Shaping a minibinder against Cmr5

A phenylalanine sits amid a helical face of Cmr5, a subunit of bacterial type III-B CRISPR complexes, with asparagines to one side and lysines to the other. That face is the target for a 94-residue helical minibinder. Every structure and every effect on binding described here is computed, not measured.

Target sequence: MVSLEQIRAYNAFQAAQQVGANKDFLAFARNLPSLFQNNGLLATWAFMLAKAKKENYTINIMNTLLEHFRTPQIGLVPNDQKTAEEVFNAVWTQASFQSQQLMNLTAEAIAFSGWIKRAAEALCDTEGGQG

Starting binder: HDDDDYDSFEAMLEEFIDFIDDPDDYKYLEYILQGIAIEFEFSKDDSDRKERLLRQLRQLAQEARQAYRNGKINKREMKRFLRRIGRIRREYAQ

Modelled complex:
């Protein structure tokens, strides 16, 4: 049986491996856990949607999060065709979406983004080696 | 949690405001504001989080005024956005 932490780590390292060396992704990933913790899932997601107009790396982060949420053992978002913007607009911000579901998503986003940060520090730093 | 991520939020918001170049982009400011309003409901007993959300509302207001001064949004859009911020801040004061 694979633990929840193993699933988080695997998904985060897979995403960082696919991104590779990228200073912007690394810088954003370093801030991501605190952004979720301080501002919540929805405000952070809205920032990422806005930046996706100019910057590919926030698209990558949102898709990494959705792929993780859709992993069967996590199961917080259904496997449908909704994009990052559609999930926000059509599901998460609707009055029918239960606050407990949003709290569960936010808690998982915080925990998983800790692994995104670790993975980006390991695999996405371009130079420097500072650790 | 001290939360020097306040600086990264401010930097992201400033970068977003430089990004606005048509009326449809303004919807993302409304999305950010909606997200903050919803997250307020989860801050019942967390005074540090409430204080950070109030600071973020002030930053959004400043950025909306700056966008108007820079010609990125019109006066009506700015006033509508500031009015929504004021409503949310009043709810926090209760």
């Amino acid at each position: 049986m694979v633990s929840l932490e193993q699933i988080r780590a695997y998904n985060a390292f897979q995403a960082a491996q696919q991104v590779g060396a990228n200073k912007d992704f690394l810088a954003f990933a370093r801030n991501l856990p605190s952004l979720f913790q301080n501002n919540g899932l929805l405000a952070t997601w809205a920032f990422m949607l806005a930046k996706a107009k100019k910057e590919n790396y926030t698209i990558n982060i949102m898709n990494t999060l959705l792929e993780h949420f859709r992993t069967p053992q996590i199961g917080l978002v259904p496997n449908d065709q909704k994009t990052a913007e559609e999930v926000f607009n059509a599901v998460w911000t609707q009055a029918s979406f239960q606050s407990q579901q949003l709290m569960n998503l936010t808690a998982e986003a915080i925990a998983f983004s800790g692994w995104i940060k670790r993975a980006a520090e390991a695999l996405c730093d371009t130079e420097g080696g500072q650790g | 949690h001290d939360d020097d991520d306040y600086d990264s939020f401010e930097a992201m918001l400033e970068e977003f405001i430089d990004f606005i170049d048509d009326p449809d982009d303004y919807k993302y400011l409304e999305y950010i504001l909606q997200g903050i309003a919803i997250e307020f409901e989860f801050s019942k007993d967390d005074s540090d989080r409430k204080e950070r959300l109030l600071r973020q509302l002030r930053q959004l207001a400043q950025e909306a005024r700056q966008a108007y001064r820079n010609g990125k949004i019109n006066k009506r859009e700015m006033k509508r956005f500031l009015r929504r911020i004021g409503r949310i801040r009043r709810e926090y004061a209760q």

The binder's first helix lies across the target's Phe47, its second reaches from Lys53 to Leu102, and its third meets Asn38 and Asn39. Each mutant is made from the running best, initially this starting design.

Binder Ile38, in helix 2, rests against the target's Leu42. How does I38K compare with the starting design?

Result: It is predicted to bind better, and becomes the running best. Lysine keeps the Leu42 contact, adds target Phe97, and hydrogen-bonds to the backbone of Gln94 and Phe97. Its long carbon chain and polar tip probably do separate jobs, outweighing the contacts that binder Phe9, Leu13 and Ile32 lose with target Phe47.

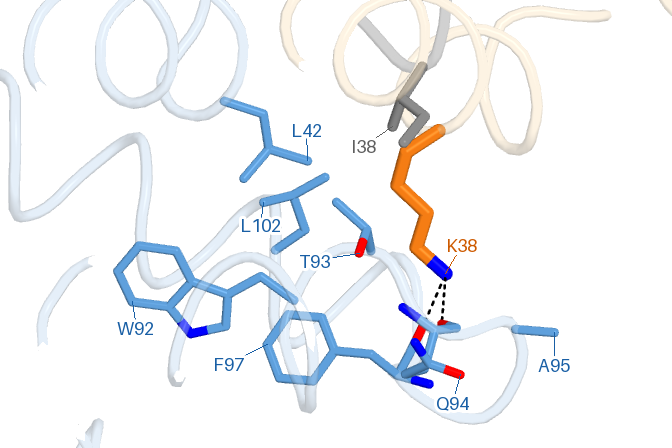
I38K, with the old side chain gray, the new one orange, and target residues including Leu42, Gln94 and Phe97 blue. These views use one predicted model apiece and draw its polar contacts as dashes; only those that persist from model to model count as bonds in the text.

Binder Tyr31, in helix 2, nestles among target Leu49, Glu85, Phe88 and Asn89, hydrogen-bonding to Glu85 and Asn89. How would Y31N change the interaction?

Result: Predicted binding weakens greatly, so tyrosine stays. Asparagine retains only the Phe88 contact, and seems too short to fill the space or reach the polar partners.

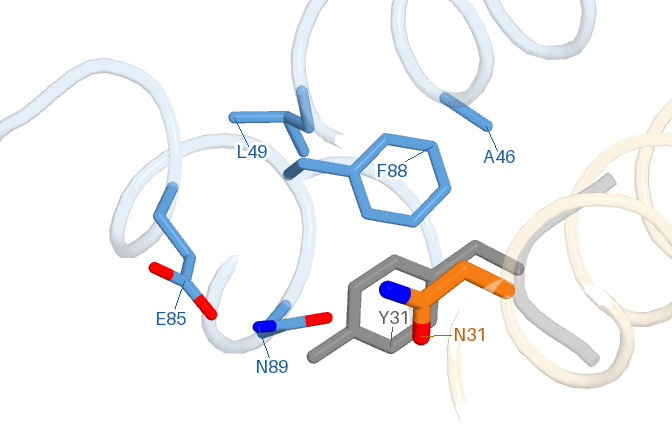
Y31N beside target Leu49, Glu85, Phe88 and Asn89.

Binder Tyr28, a turn earlier, lies against target Leu49, Ala50 and Lys53. Would Y28F bind more weakly or more strongly?

Result: Probably neither; the prediction is about equal, and tyrosine stays. Phenylalanine still covers Leu49 and Ala50 but loses Lys53, with some contacts shifting elsewhere. The hydroxyl appears dispensable.

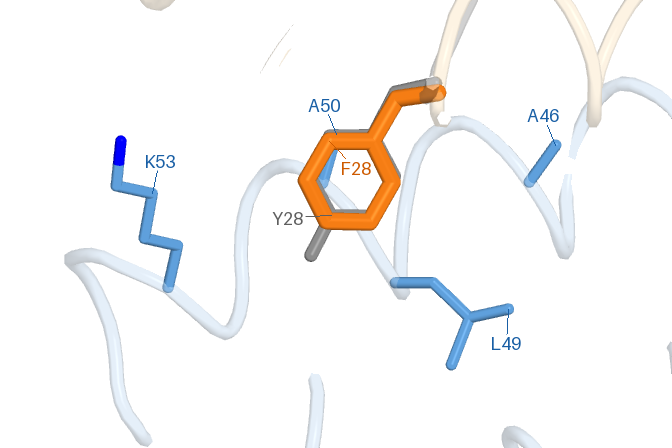
Y28F beside target Leu49, Ala50 and Lys53.

Binder Arg52, in helix 3, hydrogen-bonds to the backbone of target Asn38. Does R52I do anything to binding?

Result: Yes, it weakens modelled binding and is dropped. Isoleucine makes no lasting target contact, plausibly because it lacks arginine's reach and charged tip. A backbone hydrogen bond from binder Phe19 to target Lys54 also disappears.

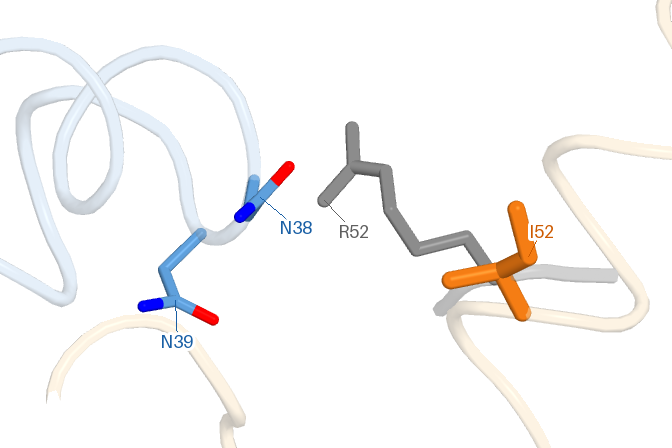
R52I near target Asn38 and Asn39.

Binder Phe16, in helix 1, sits on target Phe47 and Ala50. How does F16I fare against the running best?

Result: It is predicted to outperform it, and is carried forward. Isoleucine keeps both contacts, while binder Met12 gains target Asn39 and binder Ile32 gains Ala43 and Ala46. The smaller side chain may let the helices settle more snugly, although binder Phe19 loses its backbone bond to Lys54.

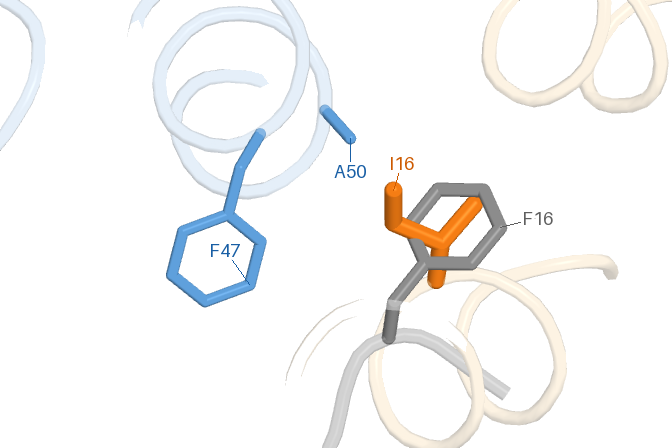
F16I beside target Phe47 and Ala50.

In this new background, binder Arg52 bonds to the backbone of target Asn39. How would R52I change the interaction now?

Result: It is again expected to weaken it, and is set aside. Isoleucine still finds no stable partner, and a new contact between binder Phe19 and target Lys54 apparently cannot compensate.

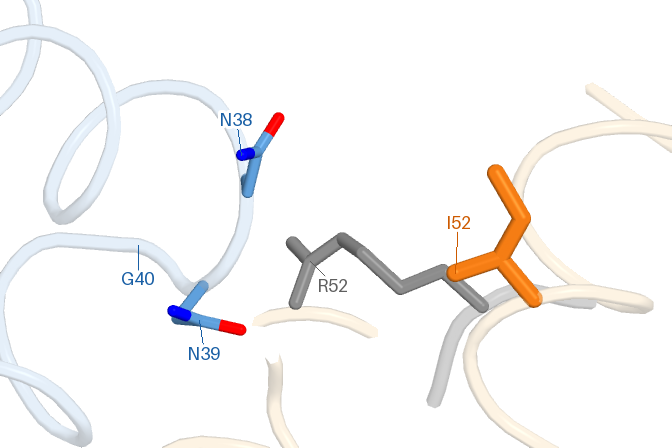
R52I near target Asn38, Asn39 and Gly40.

Would R52H, replacing that same Asn39-bonded arginine, bind more weakly or more strongly?

Result: More weakly, by prediction, so arginine stays. Histidine bonds to the backbone of target Asn38, but among other shifts, binder Phe9 loses Asn39 and binder Lys38 no longer rests on Phe97. A backbone hydrogen bond alone seems insufficient to replace arginine.

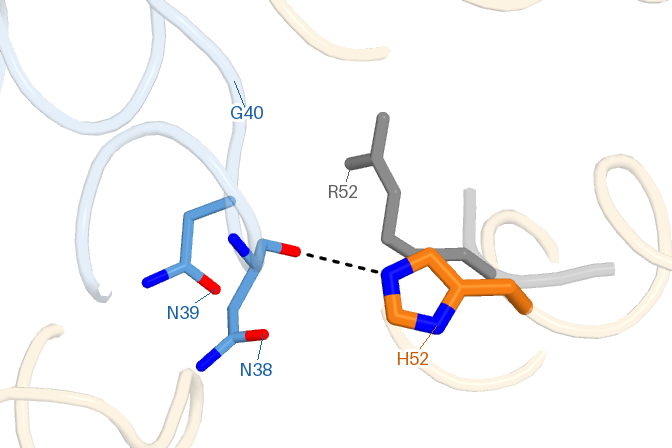
R52H near target Asn38, Asn39 and Gly40.

Binder Glu39, in helix 2, only grazes target Asn39 and Gly40. Does E39I affect binding?

Result: Yes, computed binding falls sharply, and glutamate stays. Isoleucine merely brushes target Leu102, while binder Phe9 and Phe19 lose their contacts with Asn39 and Ala50, respectively. The binder may shift, but the local contacts do not explain so large a loss.

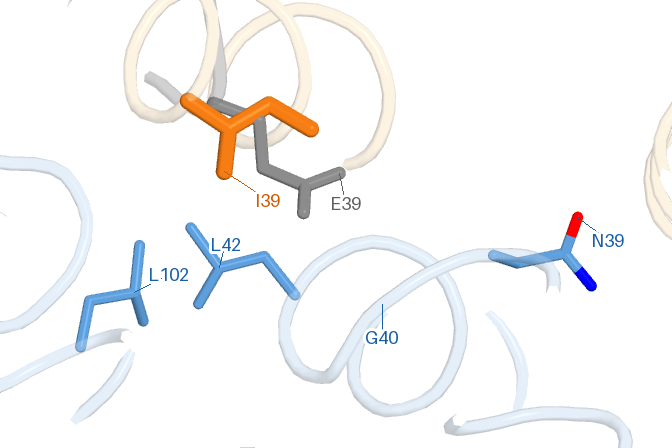
E39I with target Asn39, Gly40, Leu42 and Leu102.

How does R52V, which puts valine in place of the binder arginine bonded to target Asn39, compare with the running best?

Result: It is predicted to underperform, and is discarded. Like isoleucine, valine keeps no hold on the target, again suggesting that a branched hydrocarbon cannot serve this polar patch.

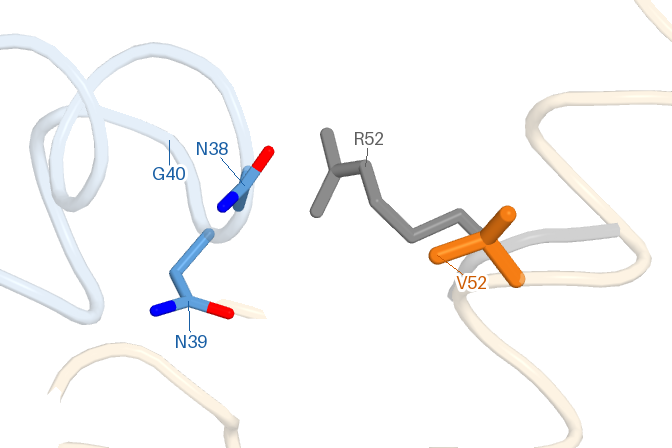
R52V near target Asn38, Asn39 and Gly40.

Binder Asp5, in the loop before helix 1, skims target Asn38. How would D5E change the interaction?

Result: The prediction hardly moves, and aspartate stays. Glutamate has no persistent target contact, so this position is probably peripheral.

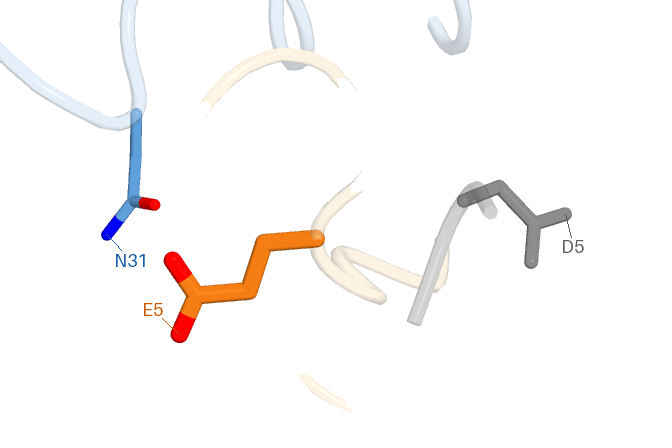
D5E near target Asn31, with the old binder laid onto the new pose.

Binder Asp18, in helix 1, has no regular partner on the target. Would D18E bind more weakly or more strongly?

Result: Roughly equally in the model, so it is not adopted. Glutamate carries the same charge and likewise stays clear of the target.

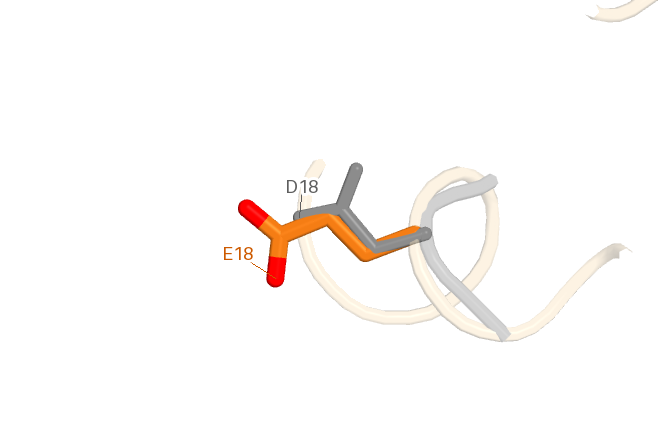
D18E, with no target residue close enough to draw.

Binder Phe9, in helix 1, leans on target Asn39. Does F9H make a difference?

Result: Yes, predicted binding is far weaker, and phenylalanine stays. Histidine instead contacts target Ser34 and Asn38, hydrogen-bonding to both, while binder Ile32 loses Ala43. The new bonds may not repay the cost of taking a polar ring out of water and giving up phenylalanine's packing.

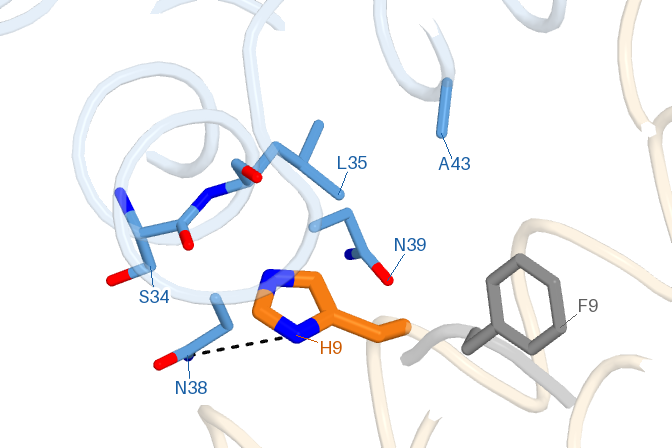
F9H among target Ser34, Asn38, Asn39 and Ala43.

Binder Gln56, in helix 3, hydrogen-bonds to target Asn39. How does Q56M measure up to the running best?

Result: It is expected to bind less well, and is dropped. Methionine only brushes target Ala43. It is similar in length but has no amide, so the lost hydrogen bond is a likely cause.

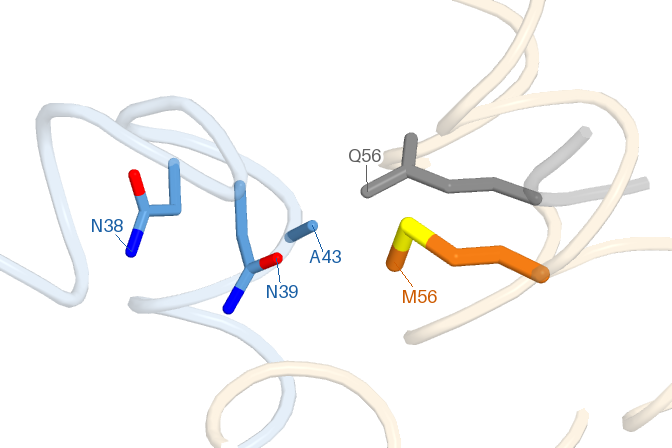
Q56M near target Asn38, Asn39 and Ala43.

How would R52S, exchanging the binder arginine at target Asn39's backbone for serine, change the interaction?

Result: It would weaken it greatly, the model predicts, so arginine remains. Serine is polar but makes no sustained contact. Taken with isoleucine, valine and histidine, this suggests the position needs length, positive charge or both.

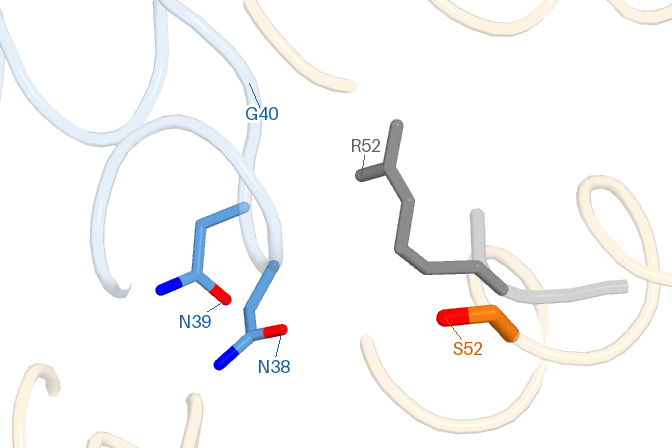
R52S near target Asn38, Asn39 and Gly40.

Binder Phe42, in helix 2, lies against target Ser99 and Leu102. Would F42M bind more weakly or more strongly?

Result: Neither, as computed, and phenylalanine stays. Methionine keeps both contacts and adds target Met103, so either large hydrophobic side chain seems adequate.

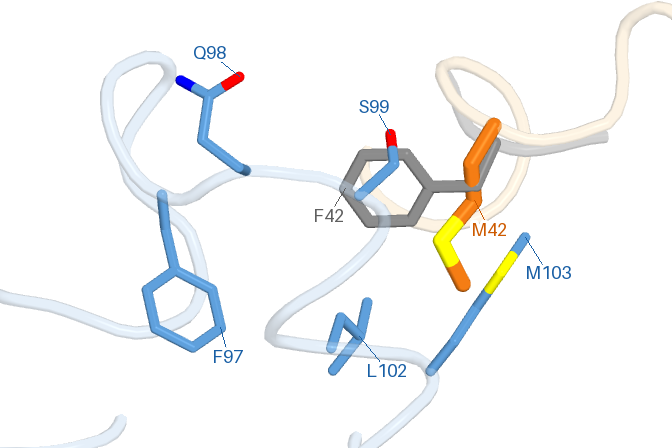
F42M beside target Ser99, Leu102 and Met103.

Binder Phe19, in helix 1, rests on target Ala50 and Lys51. Does F19N do anything to binding?

Result: Yes, it strengthens predicted binding and joins the running best. Asparagine makes only glancing contact with target Lys53 and Lys54, which does not explain the gain. A small polar residue may simply suit this lysine-rich edge better.

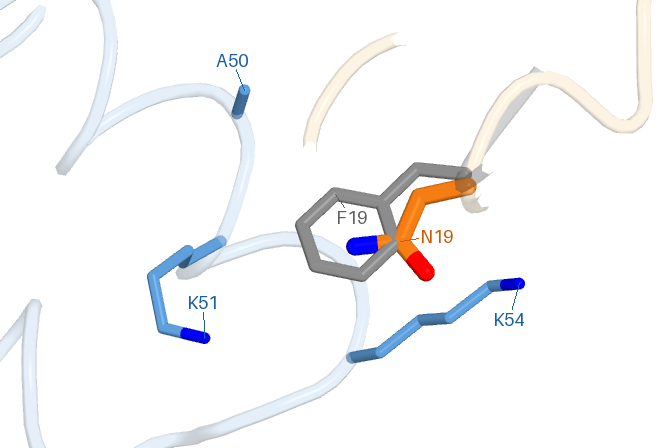
F19N near target Ala50, Lys51 and Lys54.

Binder Lys27, in helix 2, forms a salt bridge with target Glu85. How does K27T compare with the running best?

Result: It is predicted to fall far short, so lysine stays. Threonine makes no lasting target contact, and binder Asp25 no longer leans on target Lys53. Losing the charge pair is the likeliest cause.

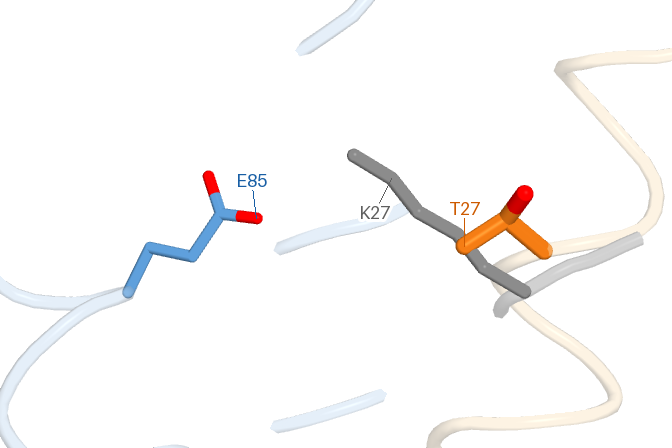
K27T near target Glu85.

Binder Ser8, in helix 1, just reaches target Asn39. How would S8Q change the interaction?

Result: It is predicted to strengthen it, and is kept. Glutamine hydrogen-bonds to target Ser34, Asn38 and Asn39 and lies against Leu35. Its extra length probably delivers an amide to partners that serine cannot engage.

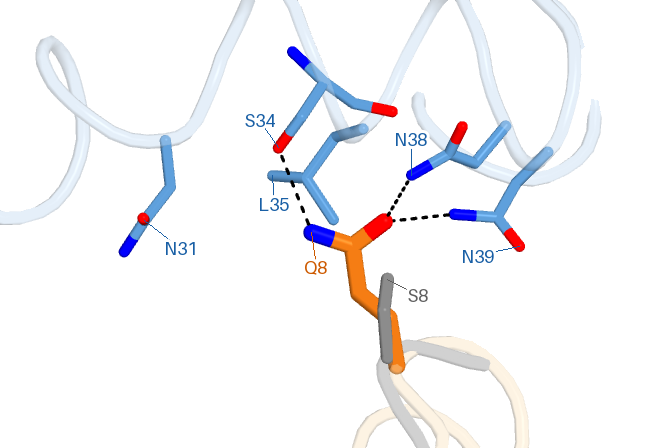
S8Q among target Ser34, Leu35, Asn38 and Asn39.

The best design overall is S8Q/F16I/F19N/I38K. Its interface is modelled with confidence, and it is predicted to bind far better than the start.

Final binder: HDDDDYDQFEAMLEEIIDNIDDPDDYKYLEYILQGIAKEFEFSKDDSDRKERLLRQLRQLAQEARQAYRNGKINKREMKRFLRRIGRIRREYAQ

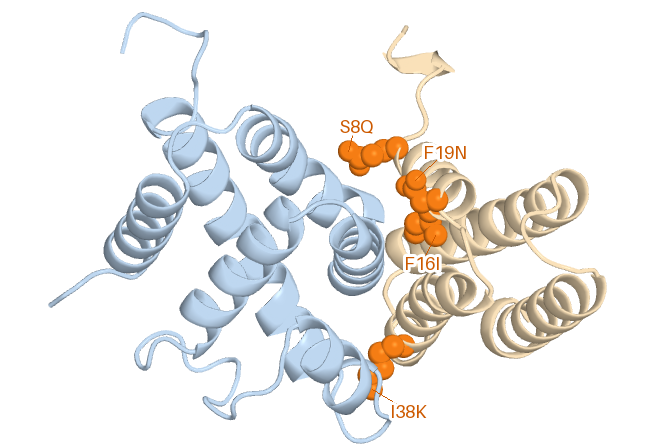
The final complex, with the target pale blue, the binder pale orange, and the S8Q/F16I/F19N/I38K side chains as orange spheres.

Against Cmr5, the predictions favor a hydrophobic center bordered by far-reaching polar side chains. In the center, binder Met12, Ile16 and Ile32 cover the surface around target Phe47, with isoleucine preferred to phenylalanine at 16. Target Asn38 and Asn39 are best served by binder Gln8, Gln56 and Phe9. Binder Arg52 and Glu39 are also worth keeping, though neither shows a steady contact in the final model. Target Glu85 calls for binder Lys27 and Tyr31, and the backbone at target Gln94 and Phe97 for binder Lys38. Beside the target's lysines, binder Glu15, Asp21 and Asp25 supply salt bridges, and Asn19 ends up hydrogen-bonded to Lys54.

Conservative swaps at binder positions 5, 18, 28 and 42 appear neutral. The predictions disfavor short side chains at 27, 31 and 52, hydrophobic replacements at 39, 52 and 56, and histidine at 9 or 52, even when it forms hydrogen bonds of its own.